The surface this nanobody covers on a flowering plant's tyrosine decarboxylase is made of two helical stretches and a short loop. It mixes nonpolar side chains, including methionine and tryptophan, with charges of both signs.

The target sequence: MWLVLRCYGIQGLRDHIRSHVRMAEAFEKMVKADERFKVVTDRKFALVCFRLRSQDKFGGADKQAANRLNRRLLEEVNAATSGPYMSSATVGGMFILRCAIGSTLTEEHHVSDAWKVVQDQATIILRNN

The starting nanobody: QVQLVESGGGSAQPGGSLRLSCAVSGSTFYILKAGWFRQAPGKQRELVARIRSSGFETNYADSVKGRFTISRDNGWNTVYLQSNSLKPEDSAVYYCNVYLLDLYDFEEYDYWGQGTQVTVSS

This is the structural model for those sequences.
């Protein structure tokens, strides 16, 4: 921390953090624009938490089926050659995906490319389920 | 800067078909949603069709349901309106609308084309 502030200065560090926060805002907007997904919690700094929505064909709230789909999505996205490497968490029994800008995504074009991989894998998973 | 170039308009007979295209070019962007609107003389501009970023969720005006189909290519470089079973009341200037996220500044922008005339014989 202290050495980073020496090299960047306080303004330099603030500008670096602001860039990642703006990239996360962009990613969140992309997630929200696809109705198959929901943002699970409010975005905090450069972390976006989201999931595939529960599908109507399950006859309501089948958490286990929805969690299985989201586990498969995470696995397929993380296995994809050009996909982002995301983490997971369980919140209130819901399996969610976590995208951390700055450790997962570092460039502007990476944000849209990464989201496209997530969307493409979701399409495949939903078609086969 | 983003530019929209519409094409595919023109004249058709009743029952005929036209395919409208909207080419999106310019800086690096991500399309959040796109649509086609139309305006006949003396009337307000109305929504014809809308498509969202997934490419699967579409909405249509009641007057065109079952006859018109909005779509896009895989790269979102072009948004289409396939207009079938055309009627004289479909005659209007058709406008492409794109709501996008600019990946240079991460701001959202709303762009409109210049419009393309569709004329269906009465």
């Amino acid at each position: 921390m202290w050495l980073v502030l020496r090299c960047y200065g306080i303004q330099g560090l603030r500008d670096h953090i602001r860039s990642h926060v703006r990239m996360a805002e962009a990613f969140e907007k992309m997630v929200k624009a696809d109705e198959r997904f929901k943002v699970v919690t409010d975005r905090k700094f450069a972390l976006v938490c989201f999931r595939l929505r529960s599908q109507d064909k399950f006859g309501g709230a089948d958490k286990q089926a929805a969690n299985r789909l989201n586990r498969r999505l995470l696995e397929e996205v993380n296995a994809a050659t050009s996909g982002p490497y995301m983490s997971s968490a369980t919140v209130g029994g819901m399996f969610i995906l976590r995208c951390a800008i700055g450790s997962t995504l570092t460039e502007e074009h990476h944000v849209s490319d990464a989201w496209k991989v997530v969307q493409d894998q979701a399409t495949i998973i939903l078609r086969n389920n | 800067q983003v530019q929209l170039v519409e094409s595919g308009g023109g004249s058709a007979q009743p029952g005929g078909s036209l395919r409208l295209s909207c080419a999106v070019s310019g800086s690096t962007f991500y399309i959040l949603k796109a649509g086609w609107f139309r305006q006949a003389p003396g009337k307000q501009r109305e929504l014809v069709a809308r498509i969202r970023s997934s490419g699967f969720e579409t909405n249509y005006a009641d007057s065109v349901k079952g006859r018109f189909t909005i779509s896009r290519d895989n790269g979102w470089n072009t948004v289409y309106l396939q207009s079938n079973s055309l009627k004289p009341e479909d005659s209007a200037v058709y406008y492409c609308n794109v709501y996008l996220l600019d990946l240079y500044d991460f701001e959202e922008y709303d762009y409109w084309g210049q419009g393309t005339q569709v004329t269906v014989s009465s």

Every structure here, and every gain, loss or tie, is a computational estimate rather than a measurement. Each step makes substitutions in the current lead, the best design so far. Numbering is sequential along each chain, not by an antibody scheme.

## Step 1: Leu101

We begin with leucine 101 to threonine, in the binder's CDR3 loop. Leu101 rests against the target's Ala26 and Met30. The predicted effect on binding: a large impairment. The variant has no reliable placement on the target, probably because threonine is too short and polar for this nonpolar patch. Leucine stays.

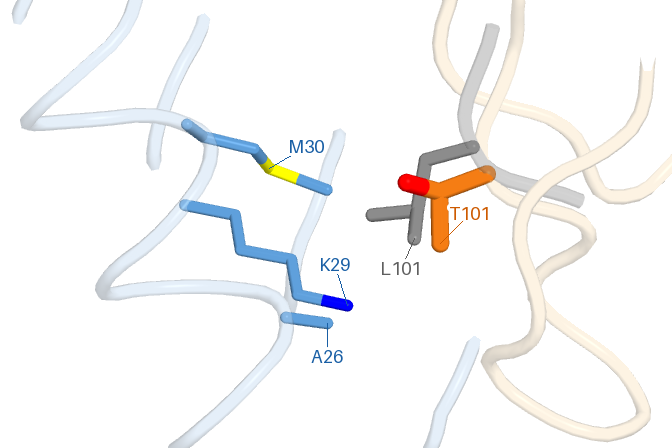
Leucine 101 to threonine, with the old side chain gray, the new one orange, and target Ala26, Lys29 and Met30 blue. Dashes in these pictures mark polar contacts in a single prediction; the description keeps to bonds found in a majority of the models.

## Step 2: Phe56 and Phe106

Phenylalanine 56 to isoleucine, in CDR2, comes with phenylalanine 106 to histidine, in CDR3. On the target, Phe56 touches Thr123, while Phe106 meets Arg22, Met23, Ala26 and Glu108. Predicted binding is on par with that of the current lead, so neither is kept.

Ile56 still reaches Thr123. His106 loses target Glu108 but makes backbone-mediated hydrogen bonds with Arg22 and Lys29, perhaps an even trade.

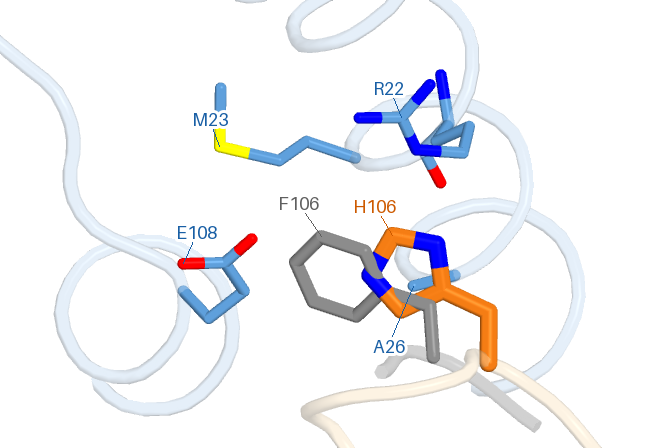
Phenylalanine 106 to histidine, beside target Arg22, Met23, Ala26 and Glu108.

## Step 3: Tyr30

Next is tyrosine 30 to arginine, in CDR1. The tyrosine lies against the target's Met30 and Trp115 and hydrogen bonds to Trp115 and Gln119. The variant is modelled as a far worse binder than the current lead and is dropped. No convincing complex emerges, which suggests that a flexible, charged side chain cannot replace a ring between these nonpolar neighbors.

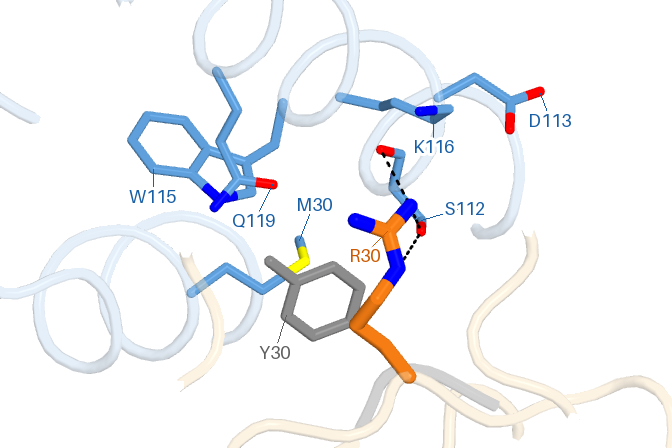
Tyrosine 30 to arginine, near target Met30, Trp115, Lys116 and Gln119.

## Step 4: Leu32 and Glu57

This step pairs leucine 32 to arginine, in CDR1, with glutamate 57 to lysine, in CDR2. Leu32 contacts target Ala33, and Glu57 sits against the like-charged target Glu35. I'd call the pair a heavy loser for predicted binding, and the current lead stands.

The binder's position becomes uncertain. Lysine ought to suit Glu35, so suspicion falls on the lost leucine, though neither substitution is tested alone.

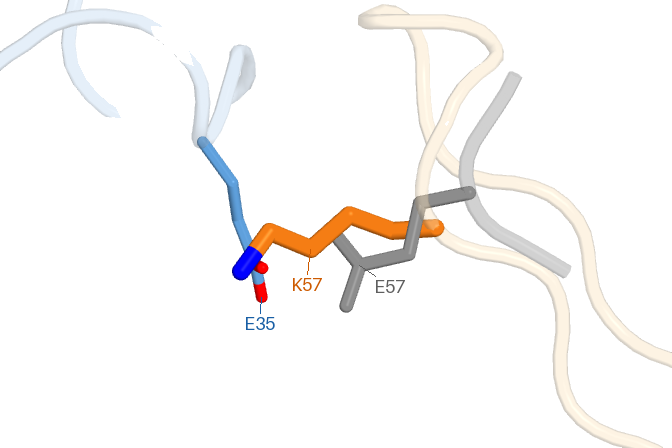
Glutamate 57 to lysine beside target Glu35, with the variant laid onto the earlier design's pose.

## Step 5: Leu32, Ser53 and Glu107

The substitutions are leucine 32 to glycine, serine 53 to histidine in CDR2, and glutamate 107 to valine in CDR3. Leu32 and Ser53 both touch target Ala33, the serine also hydrogen bonding to its backbone, while Glu107 grazes target Arg22. This variant will presumably bind far more weakly than the current lead, and is discarded.

It finds no clear binding position. Glycine may leave a gap at Ala33, or histidine may crowd it.

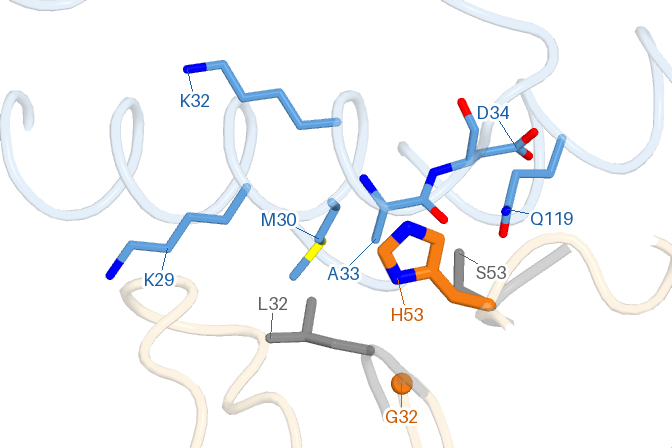
Serine 53 to histidine and leucine 32 to glycine, overlaid on the earlier pose near target Met30, Ala33, Asp34 and Gln119.

## Step 6: Phe56

Phenylalanine 56 to asparagine replaces the ring lying on target Thr123. Against the current lead, this is predicted to leave a poorer binder, so phenylalanine remains. The complex is no longer well defined. Since isoleucine is tolerated in step 2, this position seems to need nonpolar bulk, aromatic or otherwise.

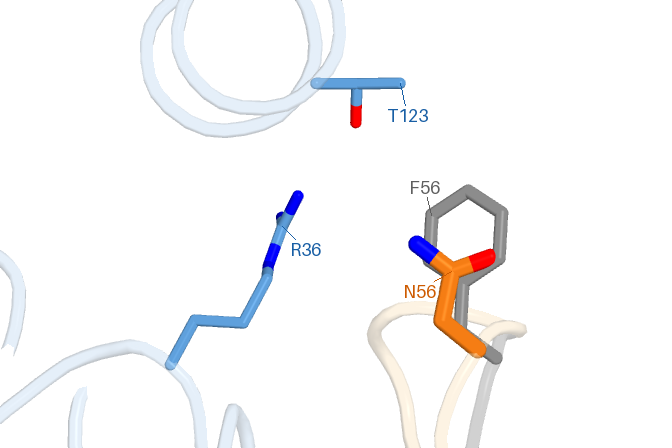
Phenylalanine 56 to asparagine, with target Arg36 and Thr123.

## Step 7: Ser54

Serine 54 to aspartate alters a CDR2 residue tucked against target Arg36. The forecast for binding: a severe impairment, so serine stays. The variant cannot be placed with confidence. A salt bridge to arginine looks plausible on paper, but the target's Asp34 and Glu35 are next door and may repel the added acid.

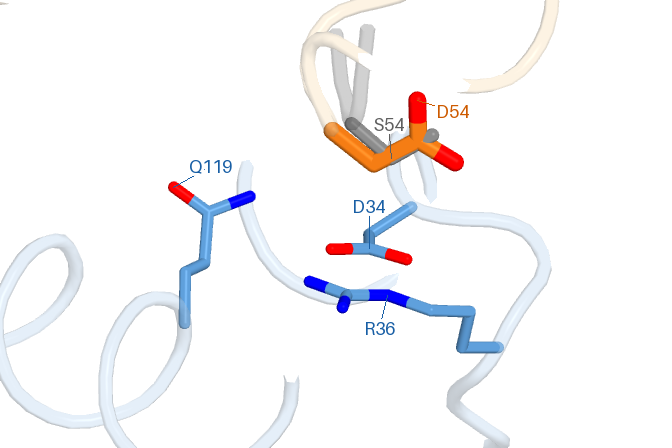
Serine 54 to aspartate, among target Asp34, Arg36 and Gln119.

## Step 8: Glu57

Glutamate 57 to aspartate shortens the acid that touches target Glu35. Computed binding is better than that of the current lead, and the variant takes over. Asp57 still touches Glu35, with the like charges still close, so the contacts don't explain the gain.

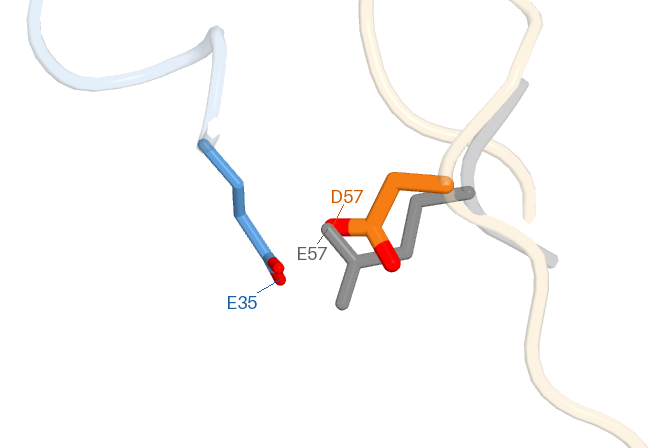
Glutamate 57 to aspartate, next to target Glu35.

## Step 9: Tyr104 and Phe106

CDR3 receives tyrosine 104 to arginine and phenylalanine 106 to valine. Tyr104 has no lasting contact, whereas Phe106 lies across the target's Arg22, Met23, Ala26 and Glu108. The variant is modelled as a better binder than the current lead, and both substitutions carry forward.

Arg104 brushes target Glu108. Val106 meets target Arg22, Glu25 and Ala26 and makes a backbone hydrogen bond to Lys29, which binder Leu101 now touches too. Meanwhile, target Arg22 loses its bonds to binder Asp105 and Glu107, and binder Leu103 leaves target Ser112. The smaller valine may let the loop settle, or arginine may add attraction, but their effects can't be separated.

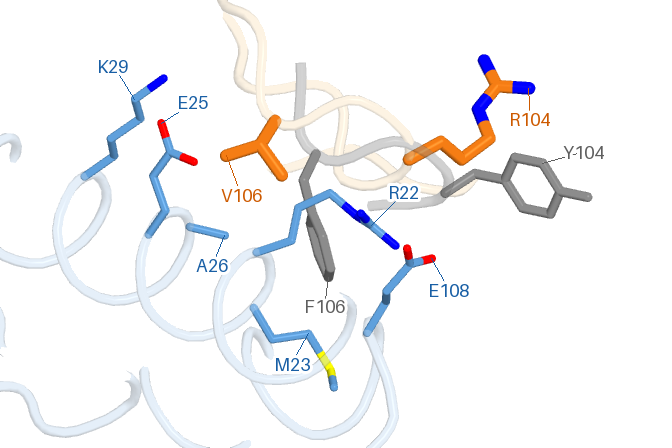
Phenylalanine 106 to valine and tyrosine 104 to arginine, with target Arg22, Glu25, Ala26, Lys29 and Glu108.

## Step 10: Tyr30, Arg52 and Tyr99

Tyrosine 30 to phenylalanine joins arginine 52 to glycine in CDR2 and tyrosine 99 to lysine in CDR3. On the target, Tyr30 engages Met30, Trp115 and Gln119, Arg52 skims Ala33 and Glu35, and Tyr99 has no consistent partner. I'd call the trio a winner for predicted binding, and it becomes the current lead.

Phe30 gives up tyrosine's hydrogen bonds, keeps Met30 and Trp115, and adds target Lys116. Binder Ser53 gains a backbone hydrogen bond to Gln119, while Gly52 and Lys99 make no stable contact. The hydroxyl appears dispensable, though no single substitution can claim the gain.

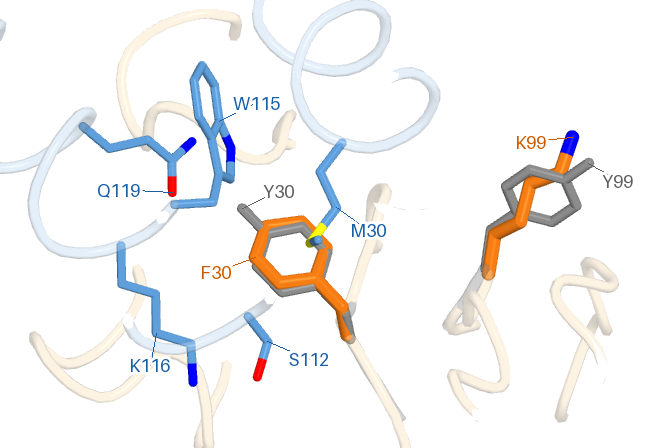
Tyrosine 30 to phenylalanine and tyrosine 99 to lysine, with target Met30, Trp115, Lys116 and Gln119.

## Step 11: Leu32, Leu103 and Val106

Here we have leucine 32 to glutamate, leucine 103 to proline and valine 106 to asparagine. On the target, Leu32 touches Ala33, CDR3's Leu103 touches Glu108, and Val106 spans Arg22, Glu25, Ala26 and Lys29. The variant is expected to bind far more weakly than the current lead and is set aside.

No dependable arrangement is found. Lost nonpolar packing could be responsible, as could proline's constraint on the loop.

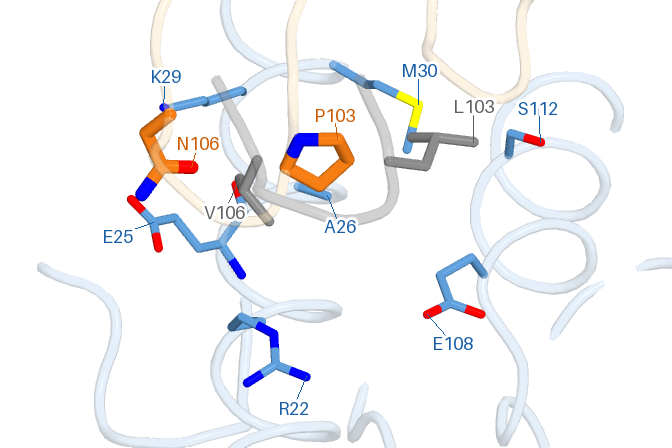
Valine 106 to asparagine and leucine 103 to proline, overlaid on the earlier pose near target Arg22, Ala26, Lys29 and Glu108.

## Step 12: Asp57, Leu103 and Val106

This step combines aspartate 57 to histidine, leucine 103 to arginine and valine 106 to aspartate. The old residues face the target's Glu35, Glu108 and the helix around Ala26, respectively. Against the current lead, the set is predicted to leave a much poorer binder, and none is kept.

The docking is uncertain, although the new charges have opposite charges nearby. One possible cost is stripping water from charged groups where nonpolar ones used to sit.

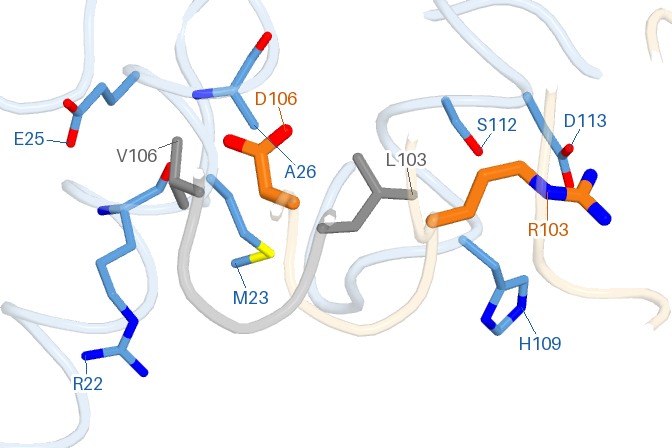
Valine 106 to aspartate and leucine 103 to arginine, overlaid on the earlier pose near target Arg22, Glu25, Ala26 and Ser112.

## Step 13: Leu32 and Leu103

Leucine 32 to tyrosine and leucine 103 to serine replace the side chains on target Ala33 and Glu108. The computed effect on binding: a large impairment, so both leucines stay.

Each new residue only grazes its partner, and binder Phe30 loses target Lys116. A salt bridge gained between the binder's own Glu108 and target Lys29 doesn't compensate. Tyrosine may be too bulky, serine too small, or both.

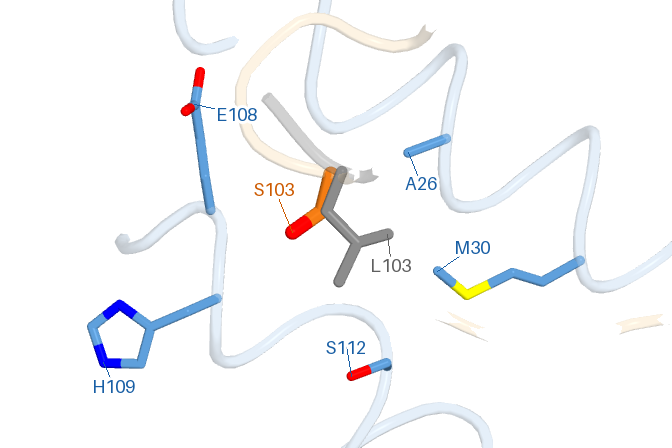
Leucine 103 to serine, near target Glu108, His109 and Ser112.

## Step 14: Leu32, Asp57 and Val106

Leucine 32 to phenylalanine comes with aspartate 57 to asparagine and valine 106 to isoleucine. The original residues touch the target's Ala33, Glu35 and the helix from Arg22 to Lys29. Predicted binding is far worse than that of the current lead, which holds.

Asn57 hydrogen bonds to Glu35, but the binder shifts. Phe32 loses Ala33, and Ile106 retains only target Glu25 and Lys29. Binder Phe30 leaves target Met30, Trp115 and Lys116 as its neighbors Phe29 and Ile31 move into contact. The larger side chains may no longer fit the original arrangement.

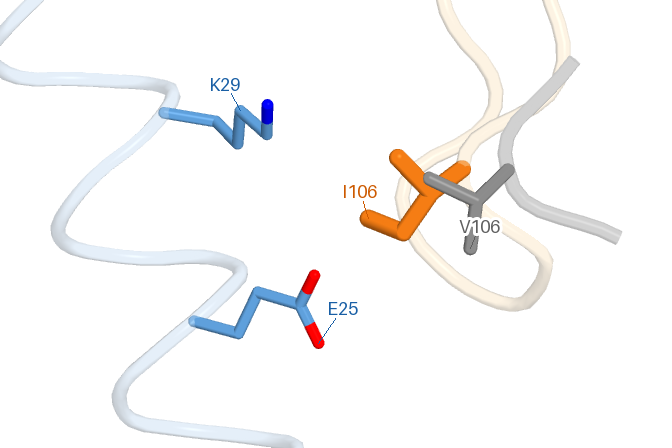
Valine 106 to isoleucine beside target Glu25 and Lys29, with the old binder laid onto the new pose.

## Step 15: Ser53

Serine 53 to threonine adds a methyl group to a residue that hydrogen bonds with target Gln119 and the backbone of Ala33. The variant is modelled as about as good a binder as the current lead, so serine is retained. Thr53 keeps side-chain bonding to Gln119 and trades the backbone-mediated bonds for packing against target Ala33 and Asp34, which apparently balances out.

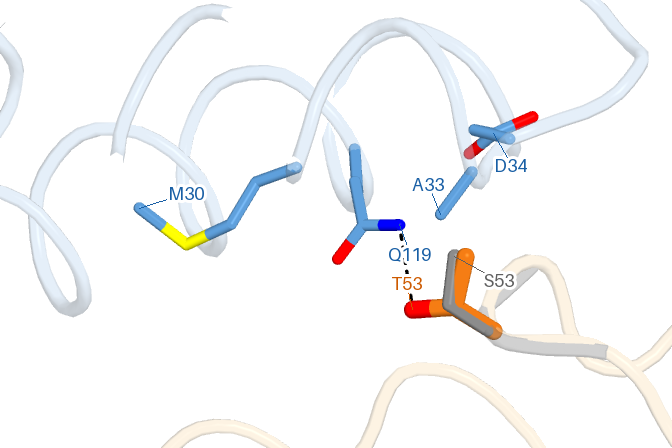
Serine 53 to threonine, with target Met30, Ala33, Asp34 and Gln119.

## What this surface favors

The best design overall comes from step 10: QVQLVESGGGSAQPGGSLRLSCAVSGSTFFILKAGWFRQAPGKQRELVARIGSSGFDTNYADSVKGRFTISRDNGWNTVYLQSNSLKPEDSAVYYCNVKLLDLRDVEEYDYWGQGTQVTVSS

It differs from the start by carrying Phe30, Gly52, Asp57, Lys99, Arg104 and Val106. It is predicted to bind far better, with a confidently modelled interface.

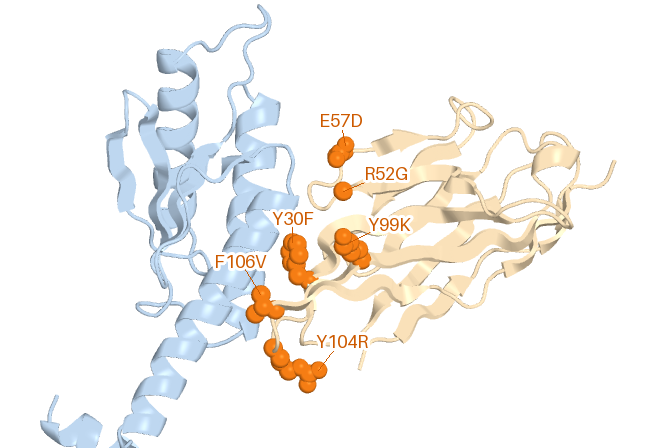
The final complex, with the target pale blue, the binder pale orange, and side chains that differ from the start as orange spheres.

The predictions favor nonpolar side chains of the right size along the target's helices. That means an aromatic ring at binder position 30 against Met30 and Trp115, leucine at 101 by Ala26 and Lys29, and nonpolar bulk at 56 over Thr123. Leucines at 32 and 103 and a compact valine at 106 also look desirable, though that evidence comes only from combined substitutions.

Around the target's loop, they favor short polar residues on the binder: serine or threonine at 53, serine at 54, and aspartate over glutamate at 57. They argue against arginine at 30, aspartate at 54, and small polar replacements at 56 or 101. Be wary, too, of giving up nonpolar packing to match a nearby charge, since the variants that replace an interface leucine with a charged residue are all predicted to bind far worse.